# Interface mutations in a nanobody against a Campylobacter RepL protein

The target is a plasmid replication protein RepL domain-containing protein from Campylobacter.

Target sequence: MDKHNFKFNTLTKLFKKILGEKKTLIMELLVENMDENYLVKYTIKEICDELEVSKPTVIQTFKLLEEKAVLTKIKNGLYKLNLSDEL

Starting nanobody, numbered sequentially along the chain: EVQLVESGGGLVKPGGSLRLSCAASGFRISVRSMAWFRQAPGKEREFVSKIRVSGKTEYADSVKGRFTISRDNAKNSLYLQMNSLRAEDTAVYYCARLPISPSAQTDIWGQGTLVTVSS

Predicted structure:
């Protein structure tokens, strides 16, 4: 366990130092809970409640991801992560 | 895929202690609220304890002060330390991953580990 997780844990620490702990946690939640089509079916309120983070923090994180074209809002409670290798 | 596997159950005398473990695979427990439930013979499954992503904990009144929930994110494992055990604590104990939506059913359950408190 230690050998496989060392580099992943180190990468997580790097993101926490760059983005802060809360934004990193939000991004981790999105990736851990997306389906096989990269769809996330949660509202911003549900994310706030699950992670105990503020609504402004979730909105800021979503805006960052949208600005980078990594996240697309389809409608309230339905988002797509644009993480396919194709483009 | 996603699995929760409980261990550490057994036979213990009243007043004794036991530590339950729950190994999670297929997801990271650091980003989810996790819980212990129990089911005594002939009764409905009942809440025991919960740990939120923030680390905040909740306990059923019947176990408060005697049971402690904890987790080790590096080992991807959830724990329940049970002290001052009583006969009424006899049950199958289940590890659970709680759903993100509060209106949804509990998302994933383990198969359970039996705790028997008997003299």
């Amino acid at each position: 366990m230690d050998k496989h997780n060392f580099k992943f844990n180190t990468l997580t620490k790097l993101f926490k130092k760059i983005l802060g702990e809360k934004k990193t946690l939000i991004m981790e939640l999105l990736v851990e809970n997306m389906d096989e089509n990269y769809l996330v079916k949660y509202t911003i309120k549900e994310i706030c409640d699950e992670l105990e983070v503020s609504k402004p923090t979730v909105i800021q994180t979503f805006k960052l991801l949208e600005e980078k074209a990594v996240l697309t809002k389809i409608k309230n409670g339905l988002y797509k992560l644009n993480l396919s290798d194709e483009l | 895929e996603v699995q929760l596997v409980e261990s550490g159950g057994g036979l213990v005398k009243p007043g004794g202690s036991l530590r339950l473990s729950c190994a999670a695979s297929g997801f990271r427990i650091s980003v989810r609220s996790m819980a212990w439930f129990r089911q005594a013979p002939g009764k409905e499954r009942e809440f025991v304890s919960k740990i939120r992503v923030s680390g905040k904990t909740e306990y059923a009144d019947s176990v408060k002060g005697r049971f402690t929930i904890s987790r080790d994110n590096a080992k991807n494992s959830l724990y329940l330390q049970m002290n001052s055990l009583r006969a009424e604590d006899t049950a199958v104990y289940y590890c659970a991953r709680l759903p993100i939506s509060p209106s949804a059913q509990t998302d994933i359950w383990g198969q359970g580990t039996l705790v028997t408190v008997s003299s």

All complexes described here are modelled, and the binding outcomes drawn from them are predictions rather than measurements.

## The binding loops and the target's acidic surface

The first trial is R28M+R32N+S33E. In the starting parent, binder R28 lies against target F8 and E32 and forms a salt bridge with E28. Binder R32 hydrogen-bonds to target N33, and the backbone of binder S33 to target E50. This form is predicted to grip the target less tightly. It has no reliable pose, plausibly because removing two positive charges and adding a negative one suits an acidic surface poorly.

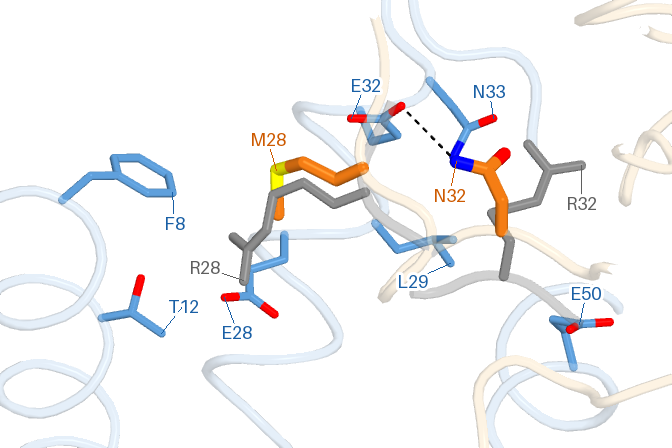
R28M and R32N near target F8, E28, E32 and N33, with old side chains gray, new ones orange and target residues blue. Each close-up shows one of several predicted models, with close polar atoms joined by dashes; only those that persist from model to model count as bonds in the text.

S33N+R52Y changes binder S33, beside target E50, and binder R52, which bonds to the backbone of target D49 and pairs with E52. For predicted binding, the combination is detrimental. Its placement is uncertain, but tyrosine cannot preserve the salt bridge, which may contribute.

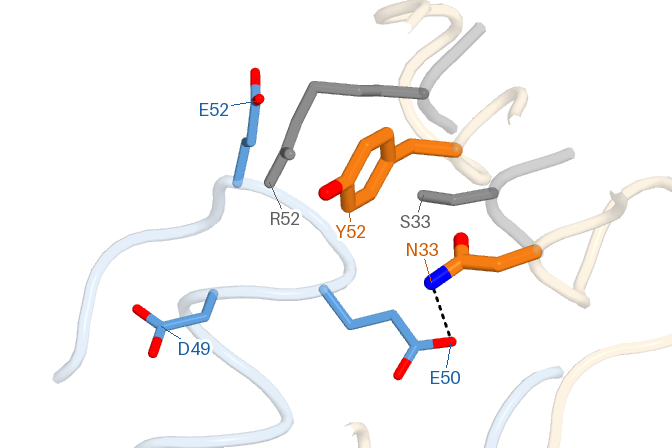
S33N and R52Y with target D49, E50 and E52.

R52H+I100H replaces the same arginine along with binder I100, which nestles among target L29, N33, Y42, E46 and E50. The modelled interface binds worse, and no clear binding mode emerges. Histidine, polar and mostly uncharged, may substitute poorly for both a cation and a hydrophobic side chain.

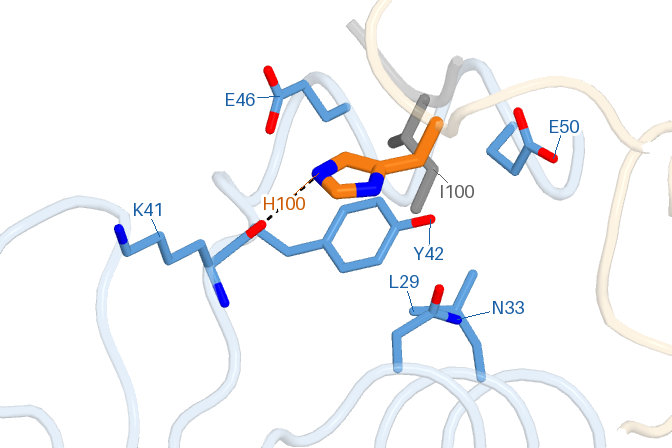
I100H with target L29, N33, K41, Y42, E46 and E50.

S33N+I100Y alters the serine bonded to target E50 and the isoleucine beside target L29 and Y42. The prediction is weakened binding relative to the parent. No dependable pose results; tyrosine may be too bulky here, although S33N could also be responsible.

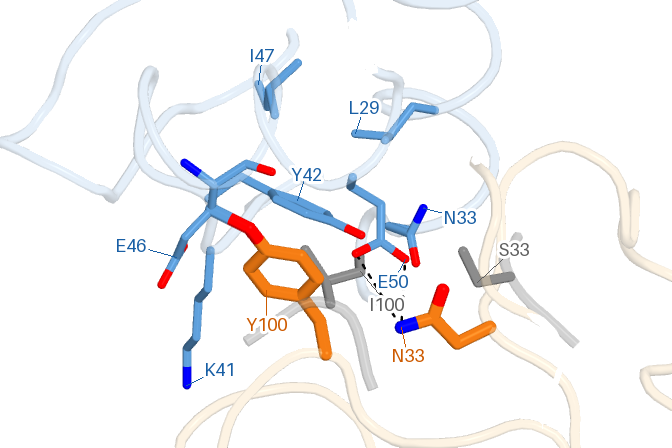
I100Y and S33N with target L29, N33, Y42, E46, I47 and E50.

V31H+S101F enlarges binder V31, which rests against target L25, E28 and E32, and binder S101, which grazes target E46. Set against the parent, its computed binding is inferior. The variant cannot be placed reliably, so crowding by the rings remains a conjecture.

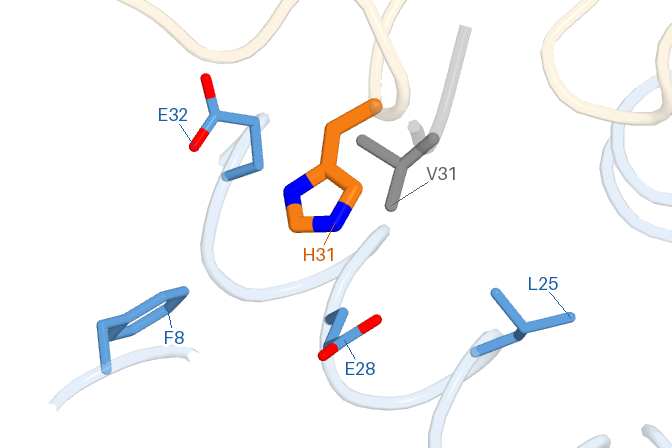
V31H with target F8, L25, E28 and E32.

R28M+S30N+I100R changes the arginine paired with target E28, a serine that brushes target L25, and the isoleucine beside target Y42. This variant is expected to be a weaker binder. Its contacts are unresolved, but losing a salt bridge and putting charge into a partly nonpolar site are both plausible costs.

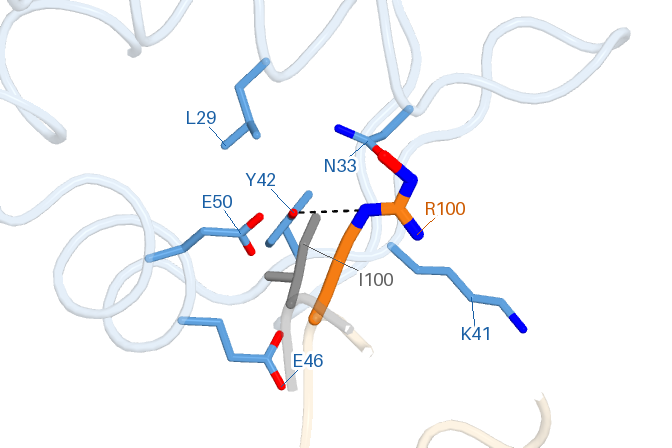
I100R with target L29, N33, K41, Y42, E46 and E50.

F27M+S33I replaces binder F27, in marginal contact with target E32, and the serine bonded to target E50. The predicted grip is looser, with no settled pose. The old contacts offer little explanation, since one is faint and the other uses the backbone.

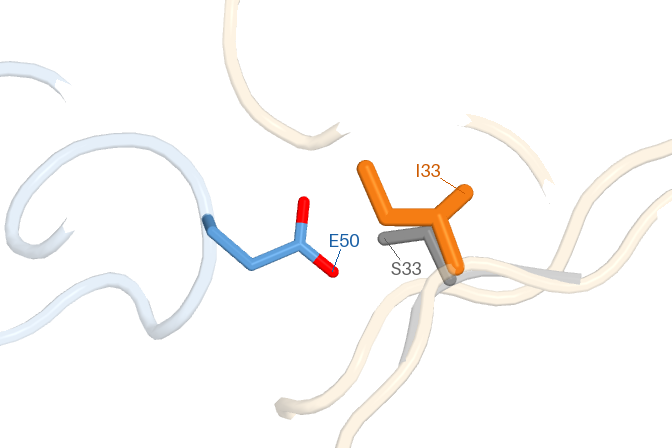
S33I beside target E50, with the variant laid onto the parent's pose.

R28T+S33K+R52K, still made from the starting design, revisits the arginines paired with target E28 and E52 and the serine at target E50. For predicted binding the set is beneficial, and it becomes the parent. Binder K33 lies along target E50 and forms a salt bridge with it, while binder K52 keeps the links to target D49 and E52 and also meets E50. Binder T28 only skims target E32.

Nearby, hydrogen bonds involving backbone atoms now join binder V31, R32 and V53 to target N33, E32 and E50, respectively. Both valines leave target L25, and binder S54 loses its bond to target E52. The lysines around E50 probably outweigh these losses, though no mutation is tested alone.

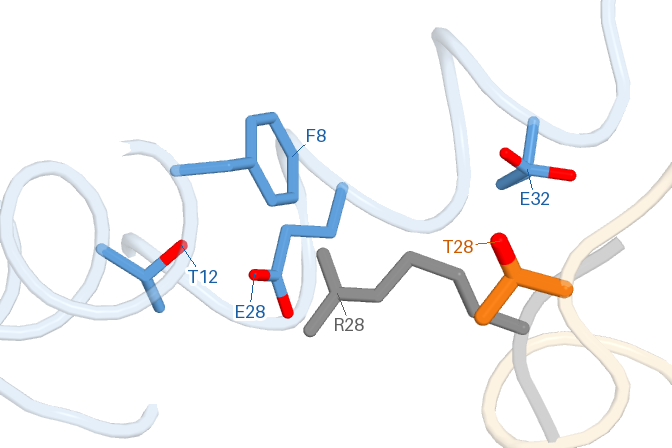
R28T with target F8, T12, E28 and E32.

## CDR1 and its neighbours around target E32, E46 and E50

K33R+I100L makes conservative changes to the lysine paired with target E50 and the isoleucine against target L29 and Y42. The modelled interface binds far worse and lacks a reliable pose. Because charge and hydrophobicity are preserved, side-chain shape probably matters at one or both positions.

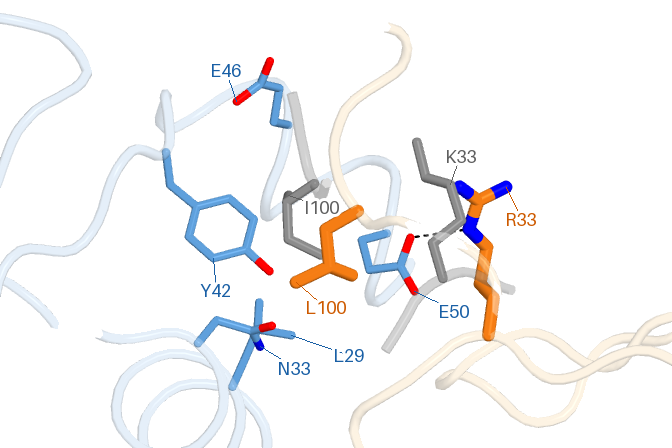
I100L and K33R with target L29, N33, Y42, E46 and E50.

R32Q+K33E+K56S removes the arginine bonded to target E32 and N33 and the lysines paired with target E50 and E52. Binding is predicted to weaken. Binder Q32 and S56 hydrogen-bond to target N33 and E52, respectively, but binder E33 sits close to the like charge of target E50. Despite some new contacts elsewhere, binder I100 also withdraws from target L29 and N33. Repulsion is a likely contributor.

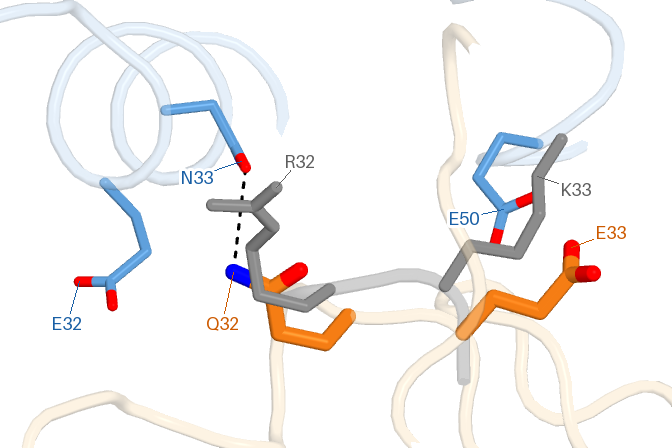
R32Q and K33E with target E32, N33 and E50.

F27Y+S101G alters the phenylalanine at the fringe of target E32 and binder S101, which in this parent hydrogen-bonds to target E46. Its computed binding is far inferior to the parent's. No trustworthy pose is found; glycine removes the serine hydroxyl and may make CDR3 too flexible.

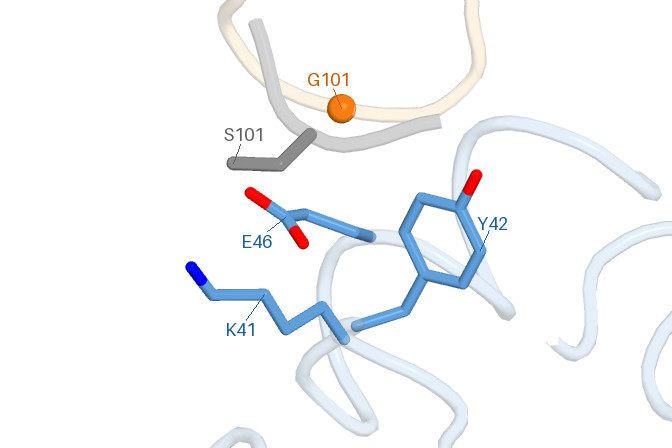
S101G with target K41, Y42 and E46.

T28Y+S101M replaces that same serine and the threonine lightly touching target E32. The variant is expected to be a much weaker binder, again without a defined pose. Loss of the hydroxyl at binder position 101 would fit both this trial and the previous one, although each also introduces a tyrosine.

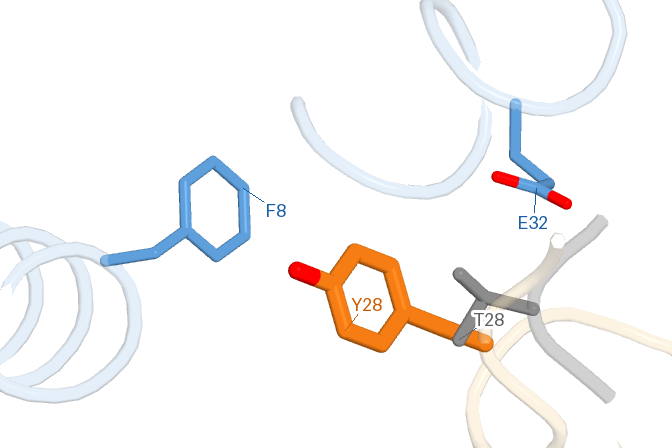
T28Y with target F8 and E32.

## The contacts at target E32 and K41

R32N+A104Q shortens binder R32, which bonds to target N33 and the E32 backbone, and lengthens binder A104, which has no persistent contact. This form is predicted to grip more tightly and becomes the parent. Binder N32 hydrogen-bonds to target E32, and binder Q104 reaches the backbone of target K41. Neutral amides can donate and accept hydrogen bonds, and the gain may come from extending the interface.

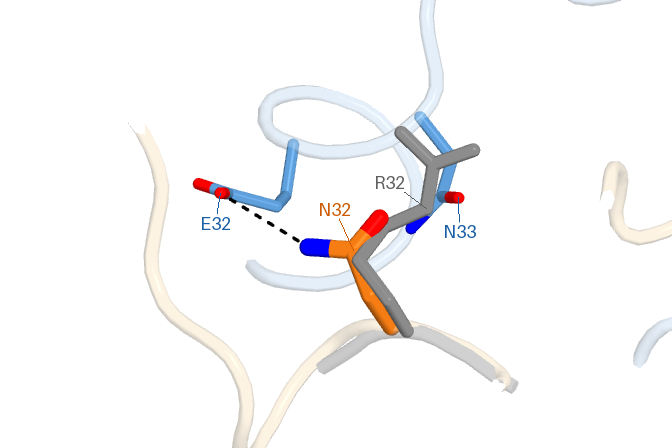
R32N with target E32 and N33.

N32R+Q104D exchanges those amides, bonded to target E32 and K41, for charged residues. For predicted binding, this is strongly detrimental. Binder R32 regains its bond to target N33, but binder D104 merely grazes target Y42. Binder I100 loses target N33 and E46, and binder P102 also leaves E46. The variant differs from the previous parent only by aspartate in place of alanine at 104, which suggests that a short acid there unsettles CDR3.

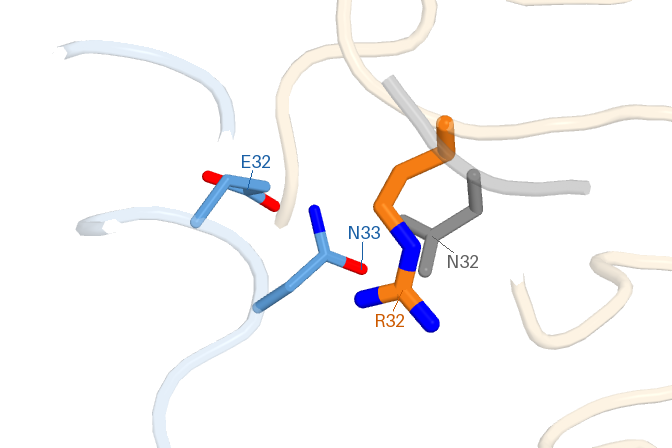
N32R with target E32 and N33.

## CDR1 and CDR2 along the target's glutamates

V31L+K56S changes binder V31, now against target E28, L29 and E32 with a backbone bond to N33, and binder K56, now touching target E52 without a salt bridge. The modelled interface binds better, and both mutations are carried forward. Binder L31 keeps the valine's contacts except target L29. Binder S56 and S54 hydrogen-bond to target E52, and binder K52 settles against it. This polar network may explain the gain, although K56S also appeared in the weaker K33E variant and leucine's share is unknown.

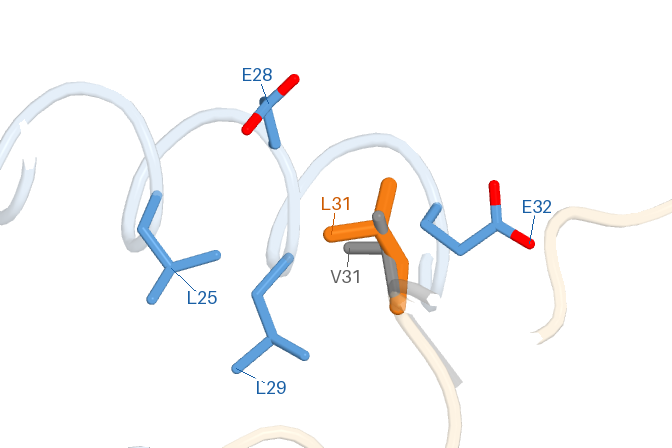
V31L with target L25, E28, L29 and E32.

T28L+K33H replaces binder T28, whose backbone now bonds to target E32, and the lysine paired with target E50. Predicted binding is greatly weakened relative to the parent. The pose is uncertain, but shorter, largely neutral histidine probably cannot sustain the salt bridge.

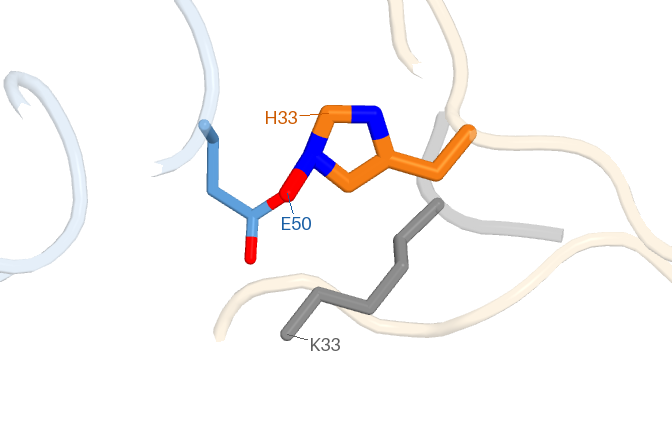
K33H beside target E50.

## The interface as a whole

The best design carries R28T+V31L+R32N+S33K+R52K+K56S+A104Q. Its interface is modelled with confidence, and it is predicted to bind far better than the starting nanobody.

Final sequence: EVQLVESGGGLVKPGGSLRLSCAASGFTISLNKMAWFRQAPGKEREFVSKIKVSGSTEYADSVKGRFTISRDNAKNSLYLQMNSLRAEDTAVYYCARLPISPSQQTDIWGQGTLVTVSS

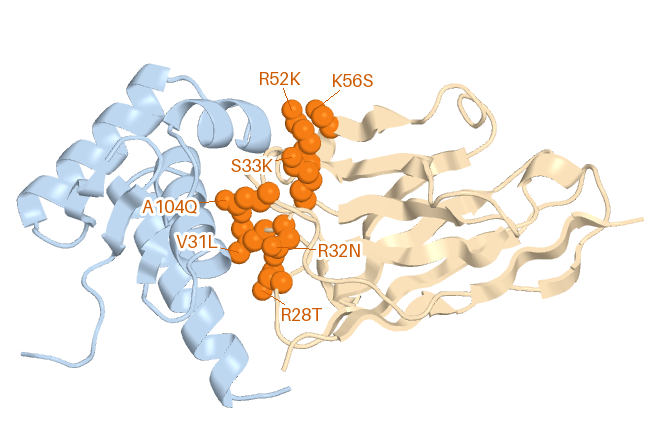
The final complex, with the target pale blue, the binder pale orange and side chains that differ from the start as orange spheres.

The predictions favor lysines at binder positions 33 and 52, facing target E50 and E52, supported by binder V53 against target L51 and small hydrogen-bonding serines at 54 and 56. In CDR3 they favor isoleucine at 100 against target Y42 and its neighbours, serine at 101 and proline at 102 beside target E46, and glutamine at 104 reaching the target K41 backbone. Around target E28, E32 and N33, the uncharged binder residues T28, L31 and N32 suffice, so positive charge seems most useful where it is precisely placed.

The predictions disfavor acids at binder positions 33 and 104, and combinations that replace K33, I100 or S101 or put a ring at 52. Because every trial combines mutations, these preferences are firmer for the sets than for any single residue.